Designing a minibinder for a bacterial ABM domain-containing protein

The target is a bacterial ABM domain-containing protein with this sequence: MIVLTGILRCATQAEADIVRRLLPEHTRLTHAETGCLAFEVTVTDDPLIWRVEEQFSDRETFAAHQQRTRASAWGEATRAIVREYEITEVNAE

The starting binder has this sequence: DNHVLTPAQKKLAKKVFNKIKKAGDKELESKFKLYLRKLKAGEIRNIEFIRRLVALVMELERRQ

Predicted complex (target, then binder):
């Protein structure tokens, strides 16, 4: 199982507006992925800082998510936004 | 529905329960059962249930 935690650090309100606008569809598509166990992106008390939590069944389903994300409207529009992530593998077997 | 487990979430829940049972950790087994009751009662969302299950696995690993 893959666990990702961290933040999106927007540099400007314009970047945060992109996140707010595109996040609902990105979240919907991510939840529809077979290996998605959990996916949430939520604004913090700082309107430029968004908490990210993701959990995927295995390395393969996480990699598929990353590939789809890079090619998506979300991936293209948010490419410049700084990501501060920690990724861990947890054995549920 | 935010209170219903997806197929992947159900599969994880079964694996986590089996892992805890194999370890014989009654405290973590009781926590698992509590969280499942809260999910079925609509007190927590499925995503929150999954987050709690991951925390149980991490704690089980730490104890071993």
């Amino acid at each position: 199982m893959i666990v990702l935690t961290g933040i999106l650090r927007c540099a400007t309100q314009a970047e945060a507006d992109i996140v707010r606008r595109l996040l609902p569809e990105h979240t919907r598509l991510t939840h529809a992925e077979t290996g998605c166990l959990a996916f949430e992106v939520t604004v913090t008390d700082d309107p430029l800082i968004w908490r990210v939590e993701e959990q995927f069944s295995d390395r393969e389903t996480f990699a598929a998510h990353q590939q789809r994300t890079r090619a998506s409207a979300w991936g293209e529009a948010t490419r410049a936004i700084v990501r501060e992530y920690e990724i861990t593998e947890v054995n549920a077997e | 529905d935010n209170h219903v487990l997806t197929p992947a979430q159900k599969k994880l829940a079964k694996k986590v329960f089996n892992k805890i049972k194999k370890a014989g950790d009654k405290e973590l087994e009781s926590k698992f059962k509590l969280y499942l009751r809260k999910l079925k009662a609509g007190e927590i969302r499925n995503i929150e249930f999954i987050r709690r299950l991951v925390a149980l696995v991490m704690e089980l690993e730490r104890r071993q």

All structures and binding outcomes here come from computational prediction, and none has been measured.

What does V4Y/Q9G/N46A do to the starting binder? Q9, in helix 1, lies against target L37 and hydrogen-bonds to its backbone. V4, in a loop, and N46, in helix 3, make no lasting target contact.

Result: Predicted binding is improved, and this design becomes the incumbent, the base for further mutations. The binder shifts, bringing its T6 against target H31 and C36, with a hydrogen bond to the C36 backbone. G9 and A46 only graze the target, and Y4 makes no steady contact. Smaller side chains may permit the shift, but no single mutation can take the credit.

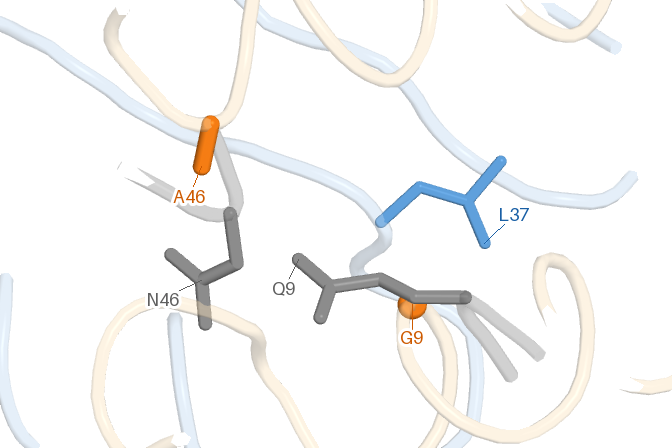
Q9G and N46A with target L37, showing old side chains in gray, new ones in orange and the target in blue. Only one of the repeated predictions is pictured each time, with dashes for its possible hydrogen bonds; the text counts only contacts that most of the models share.

How does G9L/K19F/I47R fare? In helix 1, G9 brushes target C36 and L37, and K19 brushes target E93. I47, in helix 3, rests on target A38, E40, E53 and Q55, and its backbone hydrogen-bonds to Q55.

Result: Predicted affinity is lower, so the incumbent stays. L9 meets target L37, F19 has no stable partner, and R47 makes only glancing contacts. Binder R51 also loses its salt bridge to target E53. Looser packing at position 47 is one plausible cause.

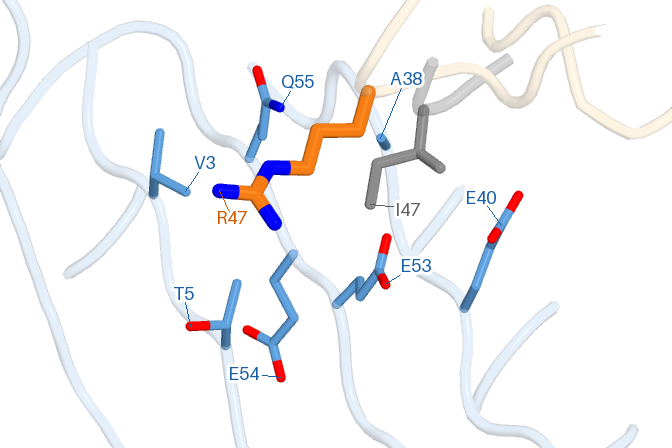
I47R among target V3, T5, A38, E40, E53, E54 and Q55.

What happens with L12F, which puts an aromatic ring in helix 1 where leucine leans on target L37?

Result: The mutation is computed to be favorable and is carried forward. F12 only skims target L37, while binder V54 gains contact with target A92 and binder E61 eases off target E93. These contacts do not clearly explain the gain.

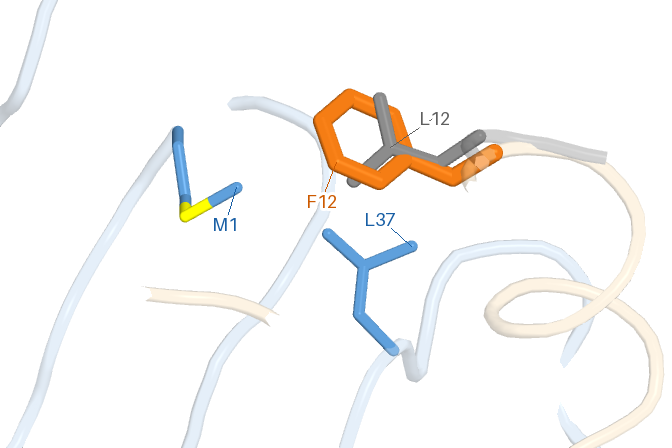
L12F beside target M1 and L37.

What about G9I/E61W? G9 lightly touches target C36 and L37, and E61, in helix 3, grazes target E93.

Result: Predicted binding is greatly reduced, and both mutations are dropped. The binder can no longer be placed reliably on the target. Added bulk may obstruct the fit, though either position could be responsible.

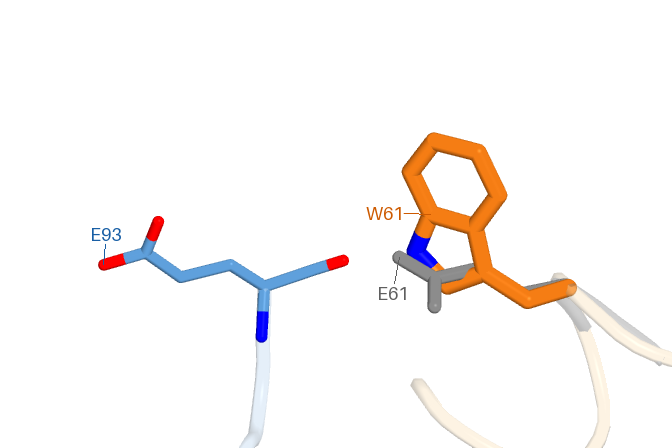
E61W near target E93, with the variant laid onto the earlier design's pose.

How does F12L/M58R compare? It restores leucine where F12 skims target L37, and adds a charge in helix 3 where M58 brushes target N91.

Result: Predicted affinity is much lower, and the incumbent stands. L12 rests on target L37, and R58 grazes target V90 and N91. Binder A8 leaves target G35, and binder I47 loses its contact with target E40 and its backbone bond to Q55. Undoing L12F probably contributes, but the share due to M58R is unknown.

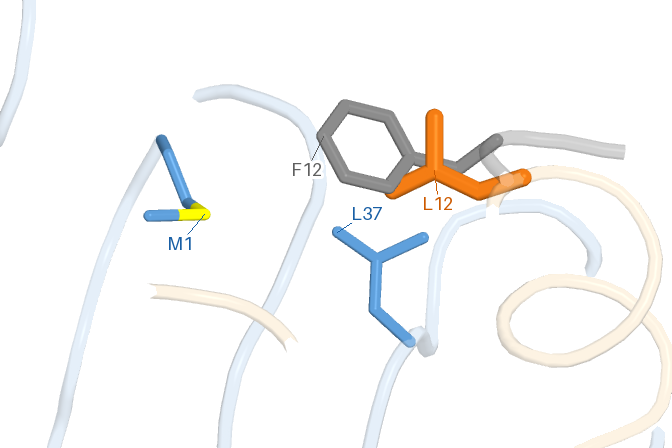
F12L beside target M1 and L37.

What does I47K do? The isoleucine lies across target A38, E40, E53 and Q55, so the mutation brings a positive charge near acidic side chains.

Result: It is computed to be strongly unfavorable and is discarded. K47 keeps the contacts with target E53 and Q55, including the backbone hydrogen bond, but not those with A38 and E40, and it forms no salt bridge. Nonpolar packing seems to matter more here than opposite charge.

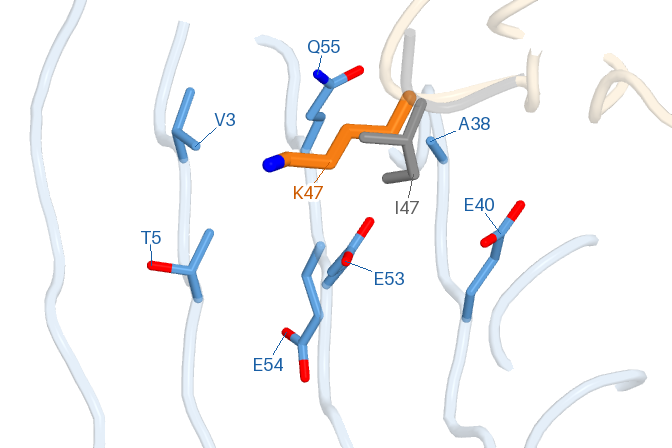
I47K among target V3, T5, A38, E40, E53, E54 and Q55.

What follows from A8Q/E59K? A8, in helix 1, sits against G35 in a target loop, while E59, in helix 3, has no regular partner on the target.

Result: Predicted binding is sharply reduced, and neither mutation is kept. No dependable bound arrangement emerges. Glutamine may be too large where a methyl group meets the target's backbone, although the charge reversal at 59 cannot be excluded.

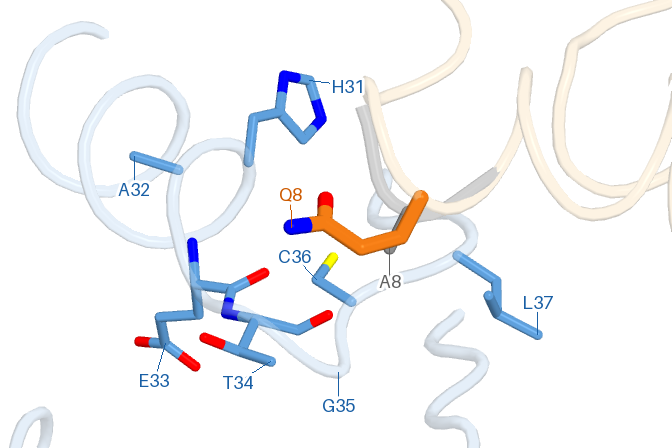
A8Q beside the target stretch from H31 to L37.

How does F12K fare, exchanging the ring that skims target L37 for a flexible, charged chain?

Result: F12 stays, since predicted affinity is far lower with lysine. K12 does lie against target L37, but binder A8 loses target G35, and binder I47 loses target A38 and E40. Binder R45 also approaches the like-charged target R51. A charge beside this nonpolar patch may unsettle the wider interface.

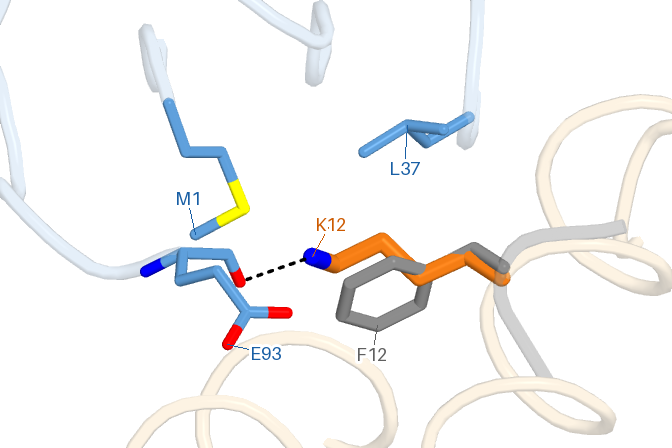
F12K with target M1, L37 and E93.

What is the effect of R51T in the binder's helix 3, where the arginine makes only faint contact with target Q55?

Result: The change is computed to be highly unfavorable, and arginine is retained. T51 hydrogen-bonds to target Q55, while binder V54 parts from target A92. The contacts hardly account for so large a loss, though a positive charge near target E53 may matter.

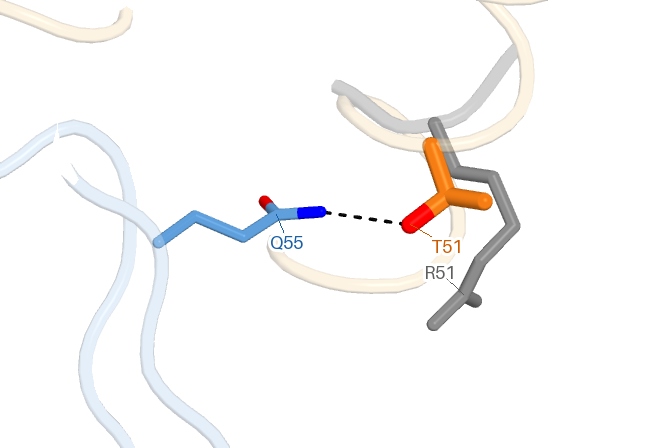
R51T beside target Q55.

What does A46R/I47E bring? In helix 3, A46 brushes target A38, E40 and Q55, while I47 presses on those residues and on target E53.

Result: Predicted binding is reduced, leaving the incumbent in place. R46 gains a hydrogen bond to target H31 and a salt bridge to target E40, but E47 sits close to the target's acidic E40 and E53. Repulsion and lost packing probably outweigh the new bonds.

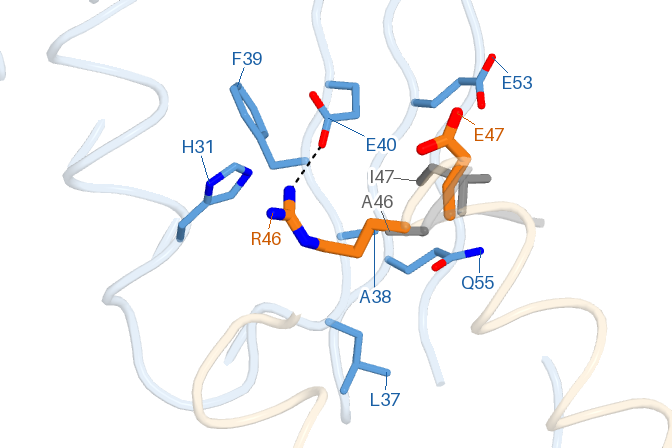
A46R and I47E with target H31, L37, A38, F39, E40, E53 and Q55.

How about I47V/M58R? It shortens the isoleucine resting on target A38, E40, E53 and Q55, and replaces the methionine grazing target N91.

Result: This design has much lower predicted affinity and is set aside. V47 rests on target E53 and E54 instead, R58 still only grazes target N91, and binder A8 loses target G35. Valine may be too short for the site, but M58R is also present in an earlier steep drop, so the cause stays open.

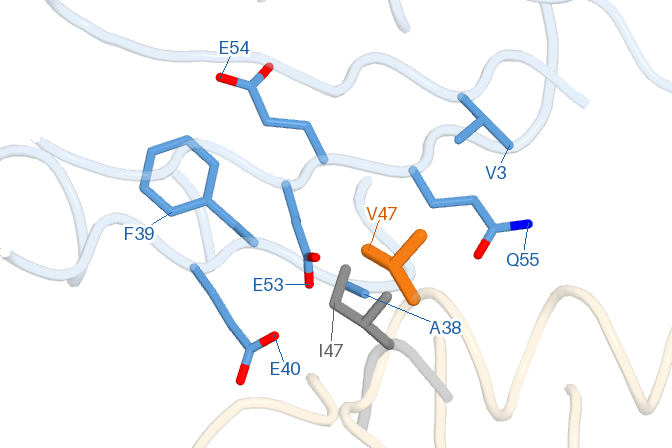
I47V among target V3, A38, F39, E40, E53, E54 and Q55.

What does I47R do on its own, at the spot where isoleucine covers target A38, E40, E53 and Q55?

Result: Predicted binding is greatly reduced, and I47 remains. The modelled placement is too uncertain to read contacts from. As with lysine, a long, charged side chain appears to be a poor substitute for compact nonpolar packing.

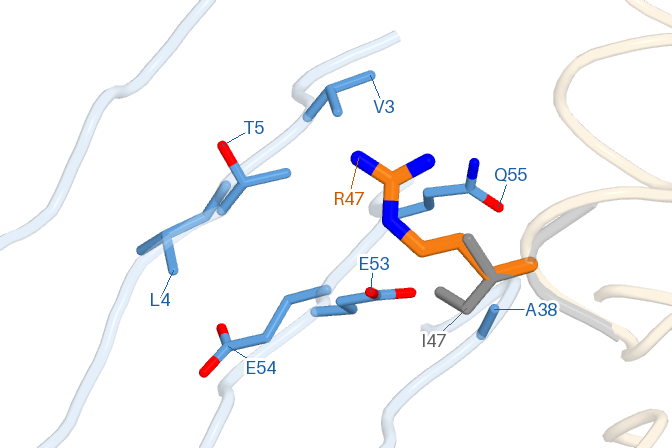
I47R with target V3, L4, T5, A38, E53, E54 and Q55.

What comes of I50Q, which puts a polar amide in helix 3 where isoleucine contacts target L37 and Q55?

Result: The mutation is computed to be unfavorable and is not adopted. Q50 touches the same residues, so the difference may lie in chemistry: an amide is costly to shield from water against a leucine.

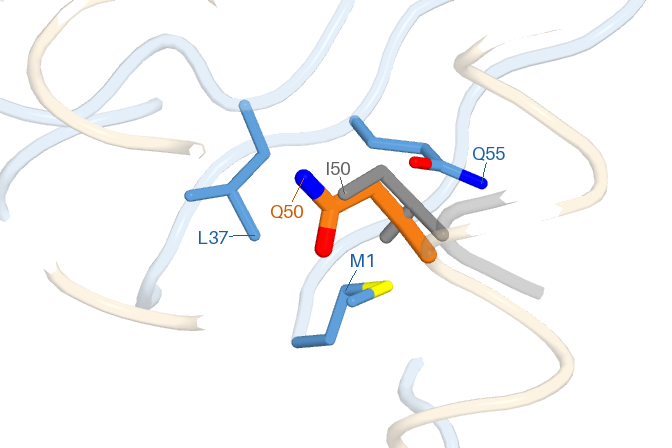
I50Q beside target M1, L37 and Q55.

How does E61R compare? It reverses the charge late in helix 3, where glutamate lightly touches the target's last residue, E93.

Result: Predicted affinity is higher, and R61 joins the incumbent. It lies along target N91 and E93, hydrogen-bonds to the side chain and backbone of N91, and forms a salt bridge with E93. Arginine's reach and charge likely suit this acidic tail, even though binder V54 loses target A92.

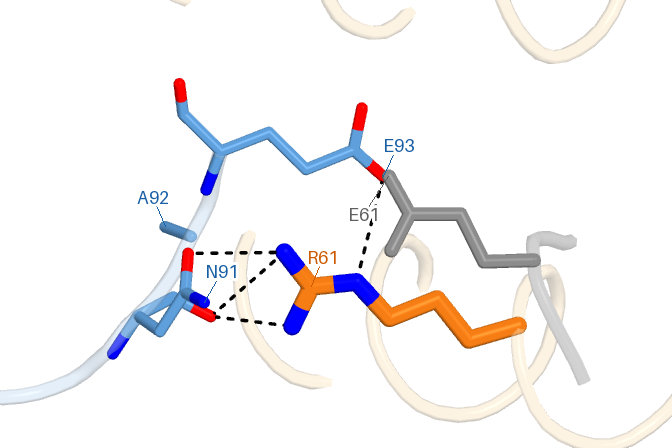
E61R with target N91, A92 and E93.

What happens with N2R/K19N? N2, in the binder's opening loop, has no lasting target contact, while K19, in helix 1, now forms a salt bridge with target E93.

Result: Predicted binding is improved, and both mutations are carried forward. R2 reaches target E40 and T42 and forms a salt bridge with E40, despite the like charge of target R51 nearby. Binder Y4 settles on target H31, while N19 has no steady partner. The new loop contacts may more than repay the lost bridge, but neither mutation is tested alone.

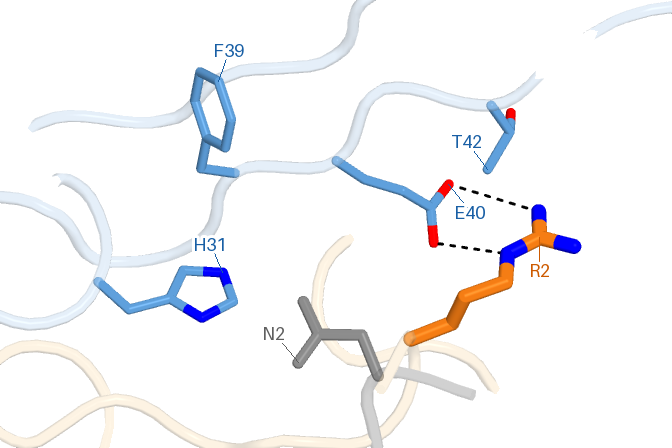
N2R with target H31, F39, E40 and T42.

What does I47M do? Here isoleucine rests on target A38, E53 and Q55, with its backbone bonded to Q55. Methionine is also nonpolar, but longer and unbranched.

Result: With methionine, predicted affinity is lower, so isoleucine stays. M47 additionally reaches target F39 and E40, but the backbone hydrogen bond disappears and binder Y4 leaves target H31. Shape seems to count for more than breadth of contact.

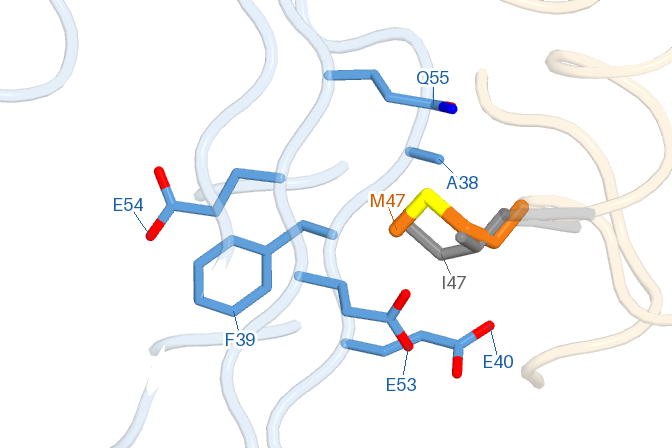
I47M among target A38, F39, E40, E53, E54 and Q55.

How does R61T fare, placing a short polar side chain where arginine hydrogen-bonds to target N91 and lies against N91 and E93?

Result: It is computed to be strongly unfavorable, and R61 is kept. T61 merely brushes target E93. Binder R2 loses its salt bridge to target E40, while binder Y4 and F12 lose target H31 and M1, respectively. Threonine is probably too short to hold the target's tail.

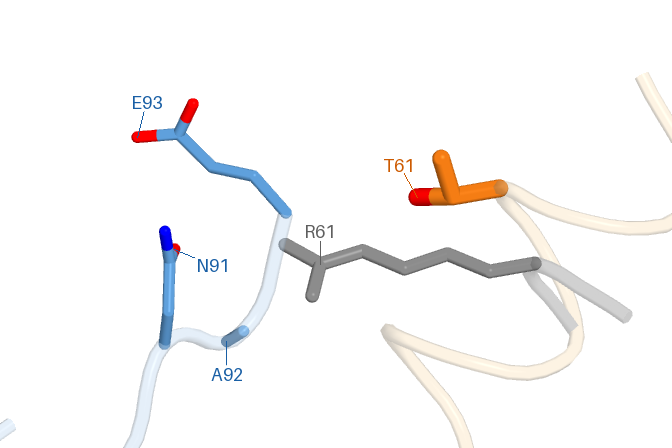
R61T with target N91, A92 and E93.

The best design overall carries N2R/V4Y/Q9G/L12F/K19N/N46A/E61R. Its interface is modelled with confidence, and its predicted binding is greatly improved over the start. Its sequence is: DRHYLTPAGKKFAKKVFNNIKKAGDKELESKFKLYLRKLKAGEIRAIEFIRRLVALVMELRRRQ

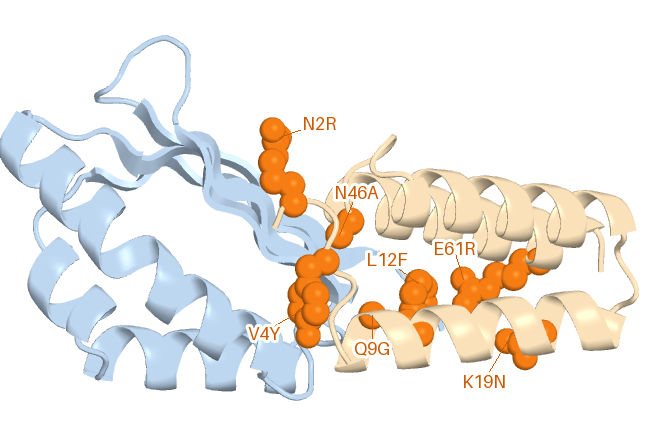
The final complex, with the target pale blue, the binder pale orange and side chains that differ from the start as orange spheres.

What, then, does this target want from a binder? The predictions favor a nonpolar face on helix 3, with I47 on target A38, E53 and Q55, I50 on target M1, L37 and Q55, and V54 and V57, neither of them varied, on target A92. Every design that replaces I47 has lower predicted affinity, whether the substitute is charged or nonpolar. In helix 1, they favor phenylalanine over leucine or lysine at 12, and appear to prefer small residues at 8 and 9 beside target G35 to L37, though those positions change only alongside others.

Around this core, the predictions favor arginines near the target's acidic residues: binder R61 at target N91 and E93, binder R51 at target E53 and, less certainly, binder R2 at target E40. Binder R45 adds salt bridges to target E40 and E53, while binder Y4 and T6 hold the opening loop against target H31. The changes to avoid, by these predictions, are a charge at 12 or 47, a polar amide at 50, and a short side chain such as threonine at 51 or 61.